# Fitting an antibody to a bacterial SelT/SelW/SelH family protein

The target, a bacterial SelT/SelW/SelH family protein, offers a surface of helices and loops where nonpolar side chains lie among charged ones. The chemical problem is to cover the greasy parts while leaving the charges suitable partners or access to water. All structures and outcomes here are computed predictions, with no assay behind them.

Target sequence: MAARAAEDLFTEFKSGIESMKLIAAGGGRFEVVVDGNLIYSKAETGRHAEEGELVRLVAEATGMVPKSMEAVA

Starting antibody Fv, numbered sequentially along each chain: VH: EVQLVESGAEVKKPGSSVKVSCMASGGTFRRSTISWVRQAPGQGLEWMGGIIRARGTTNYAQKFQGRVTITADASTSTVYMELSSLRSEDTAVYYCARLMILIRGSRIHAGLDVWGQGTTVTVSS VL: QSALTQPASLSGSPGQSITISCSGSSSDVGGSYGVSWYQQHPGKAPKLIIYDTSKRPSGVSDRLSGSKSGTTASLTISGLQAEDEADYYCSSHAGPLNIVFGGGTKLTVL

The two are predicted to dock like this:
Amino acid sequence: MAARAAEDLFTEFKSGIESMKLIAAGGGRFEVVVDGNLIYSKAETGRHAEEGELVRLVAEATGMVPKSMEAVA
Amino acid sequence: EVQLVESGAEVKKPGSSVKVSCMASGGTFRRSTISWVRQAPGQGLEWMGGIIRARGTTNYAQKFQGRVTITADASTSTVYMELSSLRSEDTAVYYCARLMILIRGSRIHAGLDVWGQGTTVTVSS
Amino acid sequence: QSALTQPASLSGSPGQSITISCSGSSSDVGGSYGVSWYQQHPGKAPKLIIYDTSKRPSGVSDRLSGSKSGTTASLTISGLQAEDEADYYCSSHAGPLNIVFGGGTKLTVL
């Protein structure tokens, strides 16, 4: 889960991300922090992140446009 | 809170160029997508173009294609808009604005959530 | 350049509700993309008051609501107050770097 999340985010934003913290701890905890901002918390949603959800949340939090979506400009 | 601060008012002659700066203060703004919107006296809002700063991608409204250039300084939180071959009808307030991104399926939907204070450009002979 | 049509002016009395329309093509308003709305007081920059058709940014009064039906988006302001007197613009996107504004509506509170 954490490895896929990191791959998806670096694929879409690569040089646009300054820092990424992925917390996959005991008790099923999963959190994603990008550039110091909490992007996703499984505790808050009560579920696993959906396909494309983390990319969407990072784009919405930072204003960065995912690489796969630049052609829509 | 994040603010966009624009450069000061300009008075220009027809045929010249103007370059307006837009600098972010506060917050983490260096990767944001920035649009430029102008408003002539007594008129509505008109989108001119914008830049996706993370990749340097630009697009311009057809009306301004060939006259407008939008750039970003890689080392600062500053975006520039340059409008060339100025005419009297280019007299307007020029705003920079941050694009708030909302993704729905494969499409991007958004609004301009943070605006600069506006830069008045007067073009007169 | 604007493909979005708004009434040029509207008026209402304090305490009333008023609705500003924004009509466009099915791809601008009626498709999967929402509409945003901006409020602009004289001498001030525009302020985003509605995004994604019906969502309010933090700090925007719940007296302001947005909706759409067919190819028309609507901004409704309930309980009109003097401070609501402003110009209002709708906007739509064909992409992050392709934005269209409506012509604007001057709202007068009498």

Initially, heavy-chain CDR-H1 meets target Gly16, Glu18 and Gly63. CDR-H2 reaches Glu12, Val65, Lys67 and Glu70, while CDR-H3 lies along the stretch from Arg56 to Met69. Light-chain CDR-L3 also touches Val65. Each step alters the working design, meaning the best so far.

## Step 1: heavy-chain R55N + I101V

Is the R55N + I101V variant predicted to hold onto the target as well as before?

Result: Yes, about as well, and the working design stays. In CDR-H2, Arg55 forms a salt bridge with target Glu70, packs against Lys67 and hydrogen-bonds to the Glu12 backbone. Asn55 makes only a hydrogen bond to Glu70. In CDR-H3, Val101 keeps isoleucine's contacts with target Ala59 and Gly63. The salt bridge seems dispensable, though the replacements could offset each other.

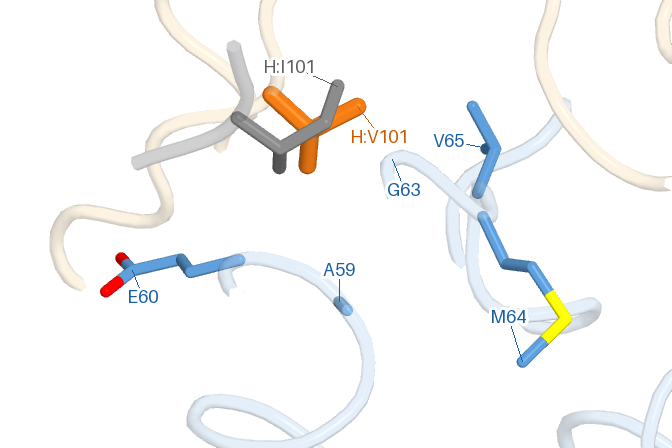
Heavy-chain I101V near target Ala59 and Gly63, with the old side chain gray, the new one orange and target residues blue. Only one of the repeated predictions is pictured each time, with dashes for its possible hydrogen bonds; some don't hold up in repeat predictions, and the text doesn't count them.

## Step 2: heavy-chain I101L

Would I101L be expected to disrupt binding?

Result: Yes, predicted binding suffers, and the replacement is dropped. Ile101 rests on target Ala59 and Gly63, but the leucine variant cannot be placed reliably. Isoleucine and valine branch next to the backbone and leucine farther out, so shape may matter here beyond greasiness.

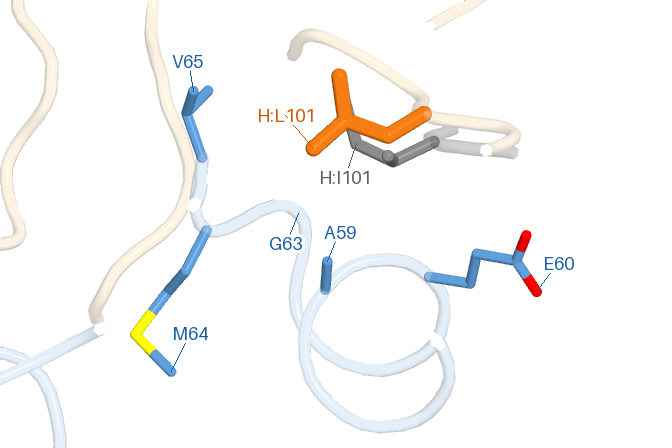
Heavy-chain I101L beside target Ala59, Gly63 and Met64.

## Step 3: heavy-chain R55W

Does the modelled antibody bind better with R55W?

Result: Yes, better, and this becomes the working design. Trp55 gives up arginine's salt bridge and Glu12 hydrogen bond, but lies against target Glu12, Phe13, Lys14, Lys67 and Glu70 and hydrogen-bonds to the Val65 backbone. Its broad ring probably suits the phenylalanine and the carbon stems of the charged residues.

Heavy-chain Ile101 also gains target Met64 and Ile108 gains Val65, while Thr33 loses its hydrogen bond to the Gly63 backbone.

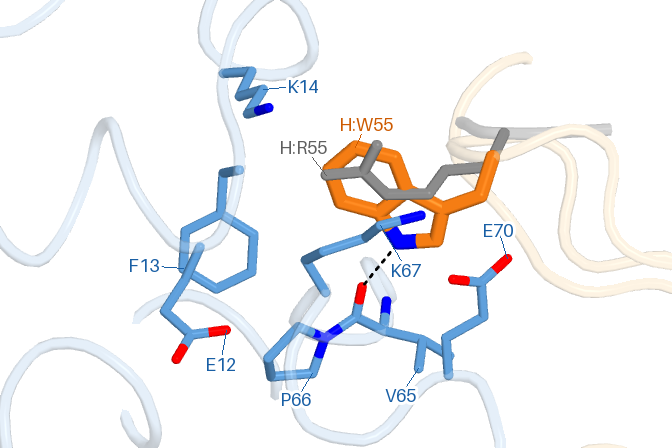
Heavy-chain R55W among target Glu12, Phe13, Lys14, Val65, Lys67 and Glu70.

## Step 4: heavy-chain R30N + I101Y

Does the R30N + I101Y variant keep its predicted grip?

Result: No, it holds on far less well and is discarded. Arg30 in CDR-H1 now only grazes target Glu18, whereas Ile101 nestles against Ala59, Gly63, Met64 and Val65. The variant has no dependable pose. Tyrosine may crowd that spot, but its effect cannot be separated from the asparagine's.

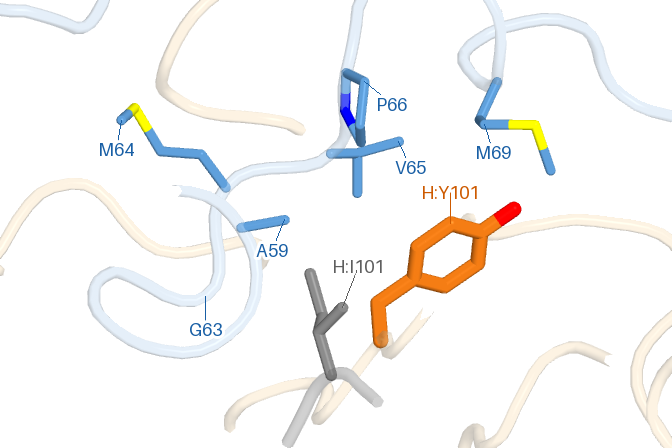
Heavy-chain I101Y near target Ala59, Gly63, Met64 and Val65.

## Step 5: heavy-chain R31K + I103N

Would R31K + I103N disrupt binding in the prediction?

Result: Yes, severely, so neither is kept. Arg31 in CDR-H1 touches target Gly16 and Met64. Ile103 in CDR-H3 packs against Arg56, Pro66 and Met69, and its backbone hydrogen-bonds to Glu60. No convincing arrangement emerges for the variant. Polar asparagine plausibly suits that largely nonpolar patch poorly, although lysine may contribute.

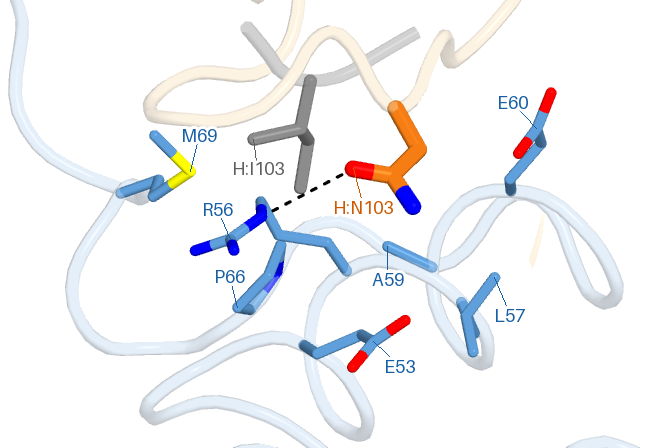
Heavy-chain I103N beside target Arg56, Glu60, Pro66 and Met69.

## Step 6: heavy-chain R31V

Is the antibody predicted to bind better with R31V?

Result: No, worse, and Arg31 stays. Valine still meets target Met64 but no longer Gly16. Heavy-chain Ile52 loses target Glu70 and Ile108 loses Val65, while Phe29 picks up Asn37. These scattered changes suggest that arginine helps seat the wider interface.

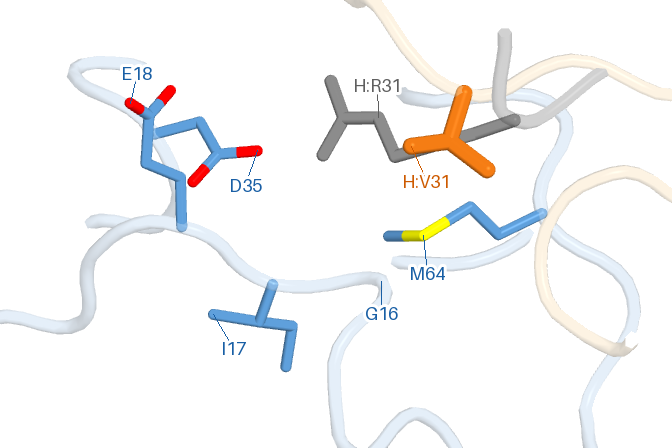
Heavy-chain R31V near target Gly16, Glu18 and Met64.

## Step 7: heavy-chain T57H + I103L

Does the modelled T57H + I103L variant hold on as well as before?

Result: No, far less well, and it is set aside. Thr57 in CDR-H2 both touches and hydrogen-bonds to target Glu70, while Ile103 covers Arg56, Pro66 and Met69. The variant's position is too uncertain to assign contacts. Histidine's bulk, leucine's different branching or both could be responsible.

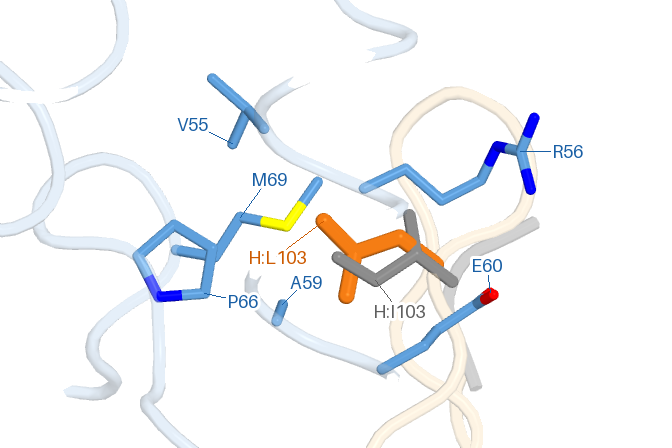
Heavy-chain I103L near target Arg56, Pro66 and Met69.

## Step 8: heavy-chain F29T + L102S

Would F29T + L102S be expected to disrupt binding?

Result: No, the pair enhances predicted binding, and both enter the working design. Position 29 in CDR-H1 has no steady target contact with either residue, and position 102 in CDR-H3 only brushes target Glu60 before and after. Heavy-chain Ile101 gains a contact with Glu60. The smaller, polar residues may let the loops settle differently, but the contacts explain little and neither replacement can be credited alone.

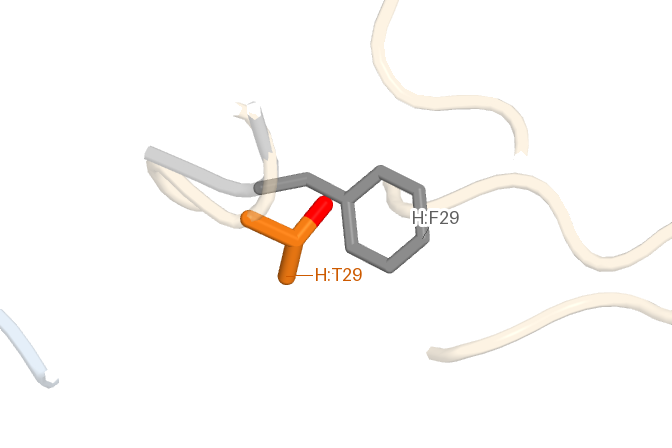
Heavy-chain F29T, with no target residue close enough to be drawn.

## Step 9: heavy-chain R30E + T57R

Does computed binding improve with R30E + T57R?

Result: No, it worsens, and the pair is dropped. Arg57 trades threonine's hydrogen bond for a salt bridge with target Glu70. Glu30, however, puts a negative charge near target Glu18, which arginine had grazed, and heavy-chain Ile108 loses Val65. Repulsion is a possible cause, but the pair leaves each replacement's role open.

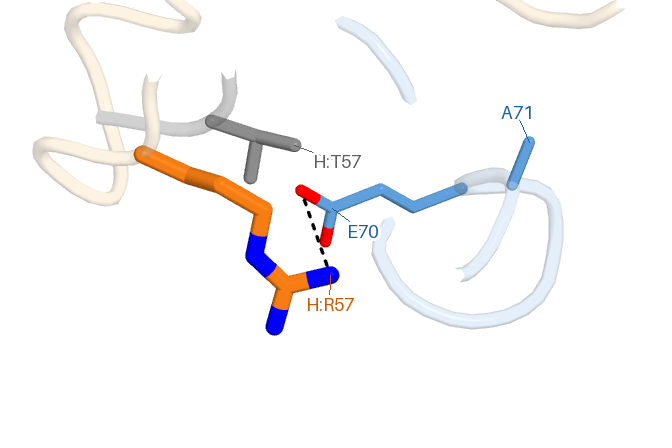
Heavy-chain T57R beside target Glu70 and Ala71.

## Step 10: light-chain P96E

Is the P96E variant expected to hold on as well as before?

Result: No, less well, so Pro96 remains in CDR-L3. Glutamate keeps proline's contact with target Val65 but brings a like charge near Glu70, and the pose shifts. Heavy-chain Ile52 loses Val65, and Trp55 loses its Glu12 contact and Val65 hydrogen bond. Heavy-chain Thr28 gains target Asn37 and Ala61, and Arg31 gains Glu18, apparently without compensating. Repulsion and the loss of proline's rigidity may both matter.

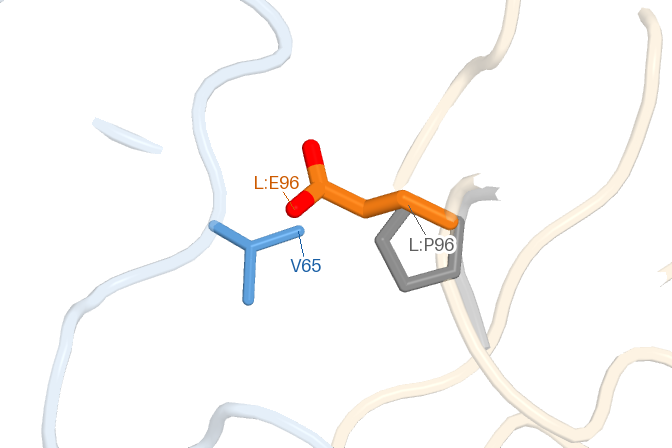
Light-chain P96E beside target Val65, with the old binder laid onto the new pose.

## Step 11: heavy-chain T57R

Would T57R alone disrupt modelled binding?

Result: Yes, severely, and Thr57 stays. Threonine's hydrogen bond and packing with target Glu70 give way to a variant with no reliable placement. Repulsion from Glu30 therefore need not explain the loss in step 9: arginine may simply fit poorly, despite its complementary charge. Why it fares worse alone is unclear.

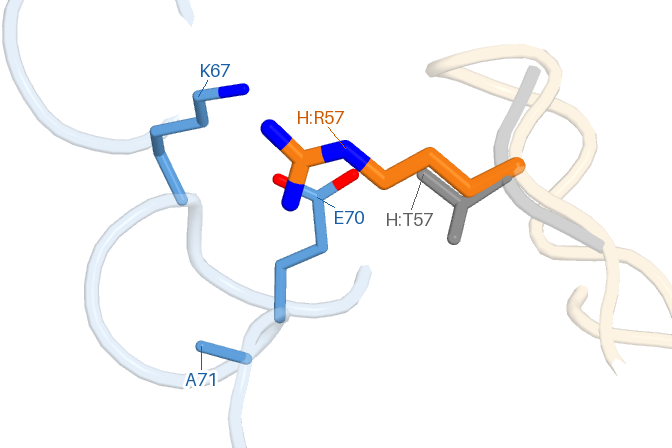
Heavy-chain T57R near target Lys67, Glu70 and Ala71, with the variant laid onto the earlier design's pose.

## Step 12: light-chain A94L

Does A94L make the antibody bind better in the prediction?

Result: No, about the same, and it is not adopted. Ala94 in CDR-L3 skims target Val72, and leucine skims Ala73 instead. Extra nonpolar bulk at this rim probably buries too little to matter.

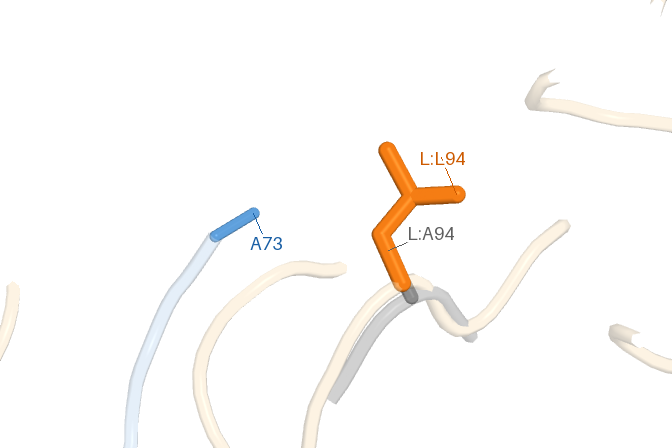
Light-chain A94L near target Ala73.

## Step 13: light-chain P96L

Does the P96L variant retain its predicted hold on the target?

Result: No, it holds on far less well and is discarded. Proline sits against target Val65, whereas the leucine variant finds no trustworthy pose. Since charged and nonpolar replacements both lose ground, proline's compact ring or its restraint on the loop is probably what counts.

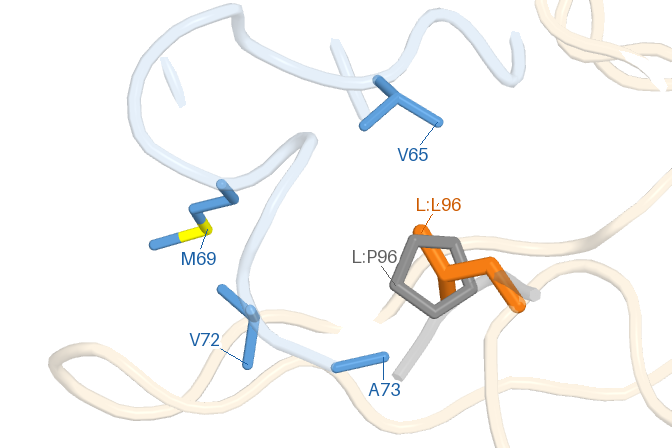
Light-chain P96L near target Val65, Met69 and Val72.

## Step 14: heavy-chain A54L

Would A54L be predicted to disrupt binding?

Result: No, it enhances binding and joins the working design. Ala54 in CDR-H2 makes no steady target contact, but leucine reaches Met64. Covering that nonpolar side chain plausibly outweighs heavy-chain Ile101 losing Glu60. Unlike in step 12, the added bulk finds a real partner.

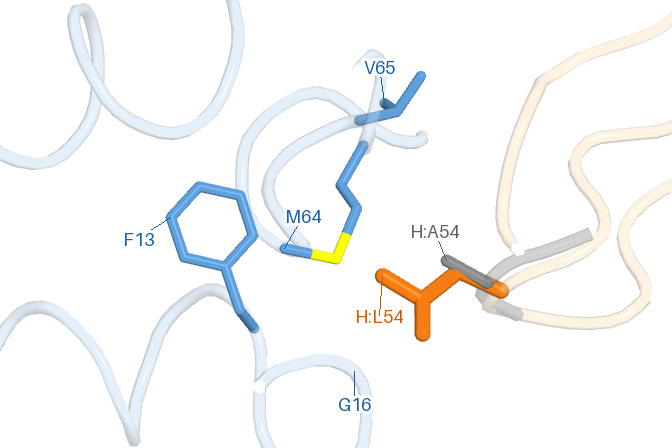
Heavy-chain A54L near target Phe13, Met64 and Val65.

## Step 15: heavy-chain W55E + I103W

Does the modelled antibody bind better with W55E + I103W?

Result: No, far worse, and neither is kept. Of tryptophan's many partners, Glu55 retains only target Glu70, whose charge it shares. Trp103 adds target Val55 and Ala59 to isoleucine's contacts but loses the backbone hydrogen bond to Glu60.

The pose shifts. Heavy-chain Arg30 gains a salt bridge with target Glu18, and Ser32 meets Thr62 and Gly63, but Leu54, Thr57 and Asn59 lose packing against target Met64, Glu70 and Val72, respectively. Removing Trp55 is probably costly, though Trp103 may share the blame.

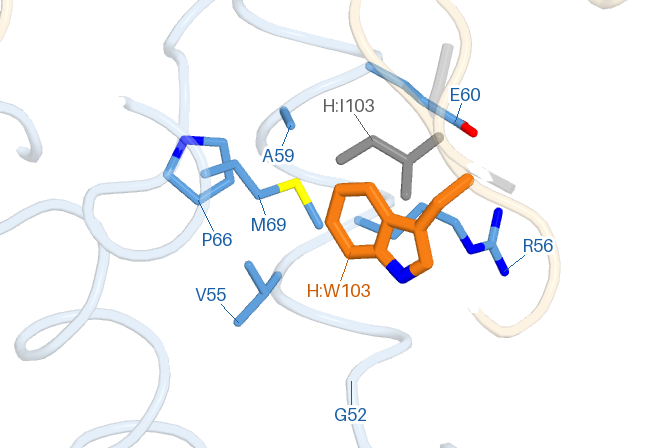
Heavy-chain I103W among target Val55, Arg56, Ala59, Pro66 and Met69.

## Step 16: heavy-chain T58V + I101V

Is the T58V + I101V variant predicted to hold on as well as before?

Result: Yes, about as well, leaving the working design unchanged. Position 58 in CDR-H2 makes no steady target contact either way. Val101 keeps target Ala59 and Gly63 but gives up Met64 and Val65. As in step 1, valine seems tolerated, although again it is not tested alone.

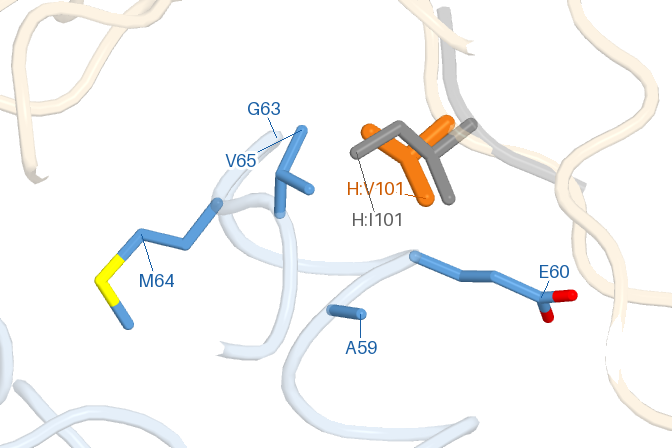
Heavy-chain I101V near target Ala59, Gly63, Met64 and Val65.

## Step 17: heavy-chain T57G

Would T57G disrupt computed binding?

Result: Yes, binding is disrupted, and threonine is retained. Glycine loses the hydrogen bond and hardly touches target Glu70, and heavy-chain Ile52 loses Glu70 too. Together with the larger residues tried, this suggests that the position suits a small hydrogen-bond donor.

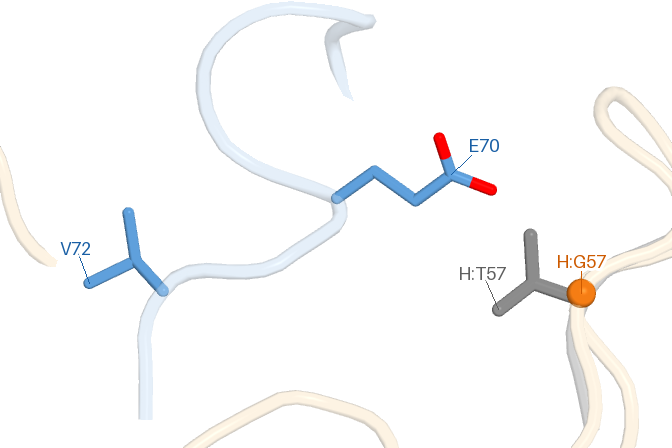
Heavy-chain T57G near target Glu70 and Val72.

## What the target wants

The best design carries heavy-chain F29T + A54L + R55W + L102S. It is predicted to bind far better than the start, with moderate confidence in its interface.

Final sequence: VH: EVQLVESGAEVKKPGSSVKVSCMASGGTTRRSTISWVRQAPGQGLEWMGGIIRLWGTTNYAQKFQGRVTITADASTSTVYMELSSLRSEDTAVYYCARLMISIRGSRIHAGLDVWGQGTTVTVSS VL: QSALTQPASLSGSPGQSITISCSGSSSDVGGSYGVSWYQQHPGKAPKLIIYDTSKRPSGVSDRLSGSKSGTTASLTISGLQAEDEADYYCSSHAGPLNIVFGGGTKLTVL

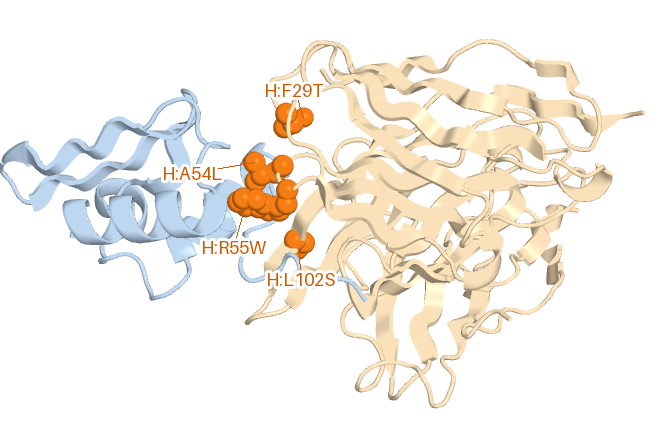
The final complex, with the target pale blue, the binder pale orange and side chains that differ from the start as orange spheres.

The predictions favor well-fitted cover for the target's Met64–Glu70 stretch and its neighbors. In the heavy chain, that means a broad aromatic at 55 beside target Phe13, leucine at 54 and arginine at 31 against Met64, and threonine at 57 to hydrogen-bond with Glu70. Position 101 suits isoleucine or perhaps valine over target Ala59 and Gly63. Isoleucine remains preferred at 103, against Pro66 and Met69, although its alternatives appear only in pairs. Heavy-chain Ile52 and Ile108 and light-chain Pro96 gather around target Val65, and heavy-chain Thr29 and Ser102 are favored together for uncertain reasons.

The predictions argue against acidic residues near target Glu70 or Glu18, leucine or tyrosine at heavy-chain 101, and replacing light-chain Pro96. They also discourage adding a salt bridge to Glu70 at the expense of a side chain that already fits.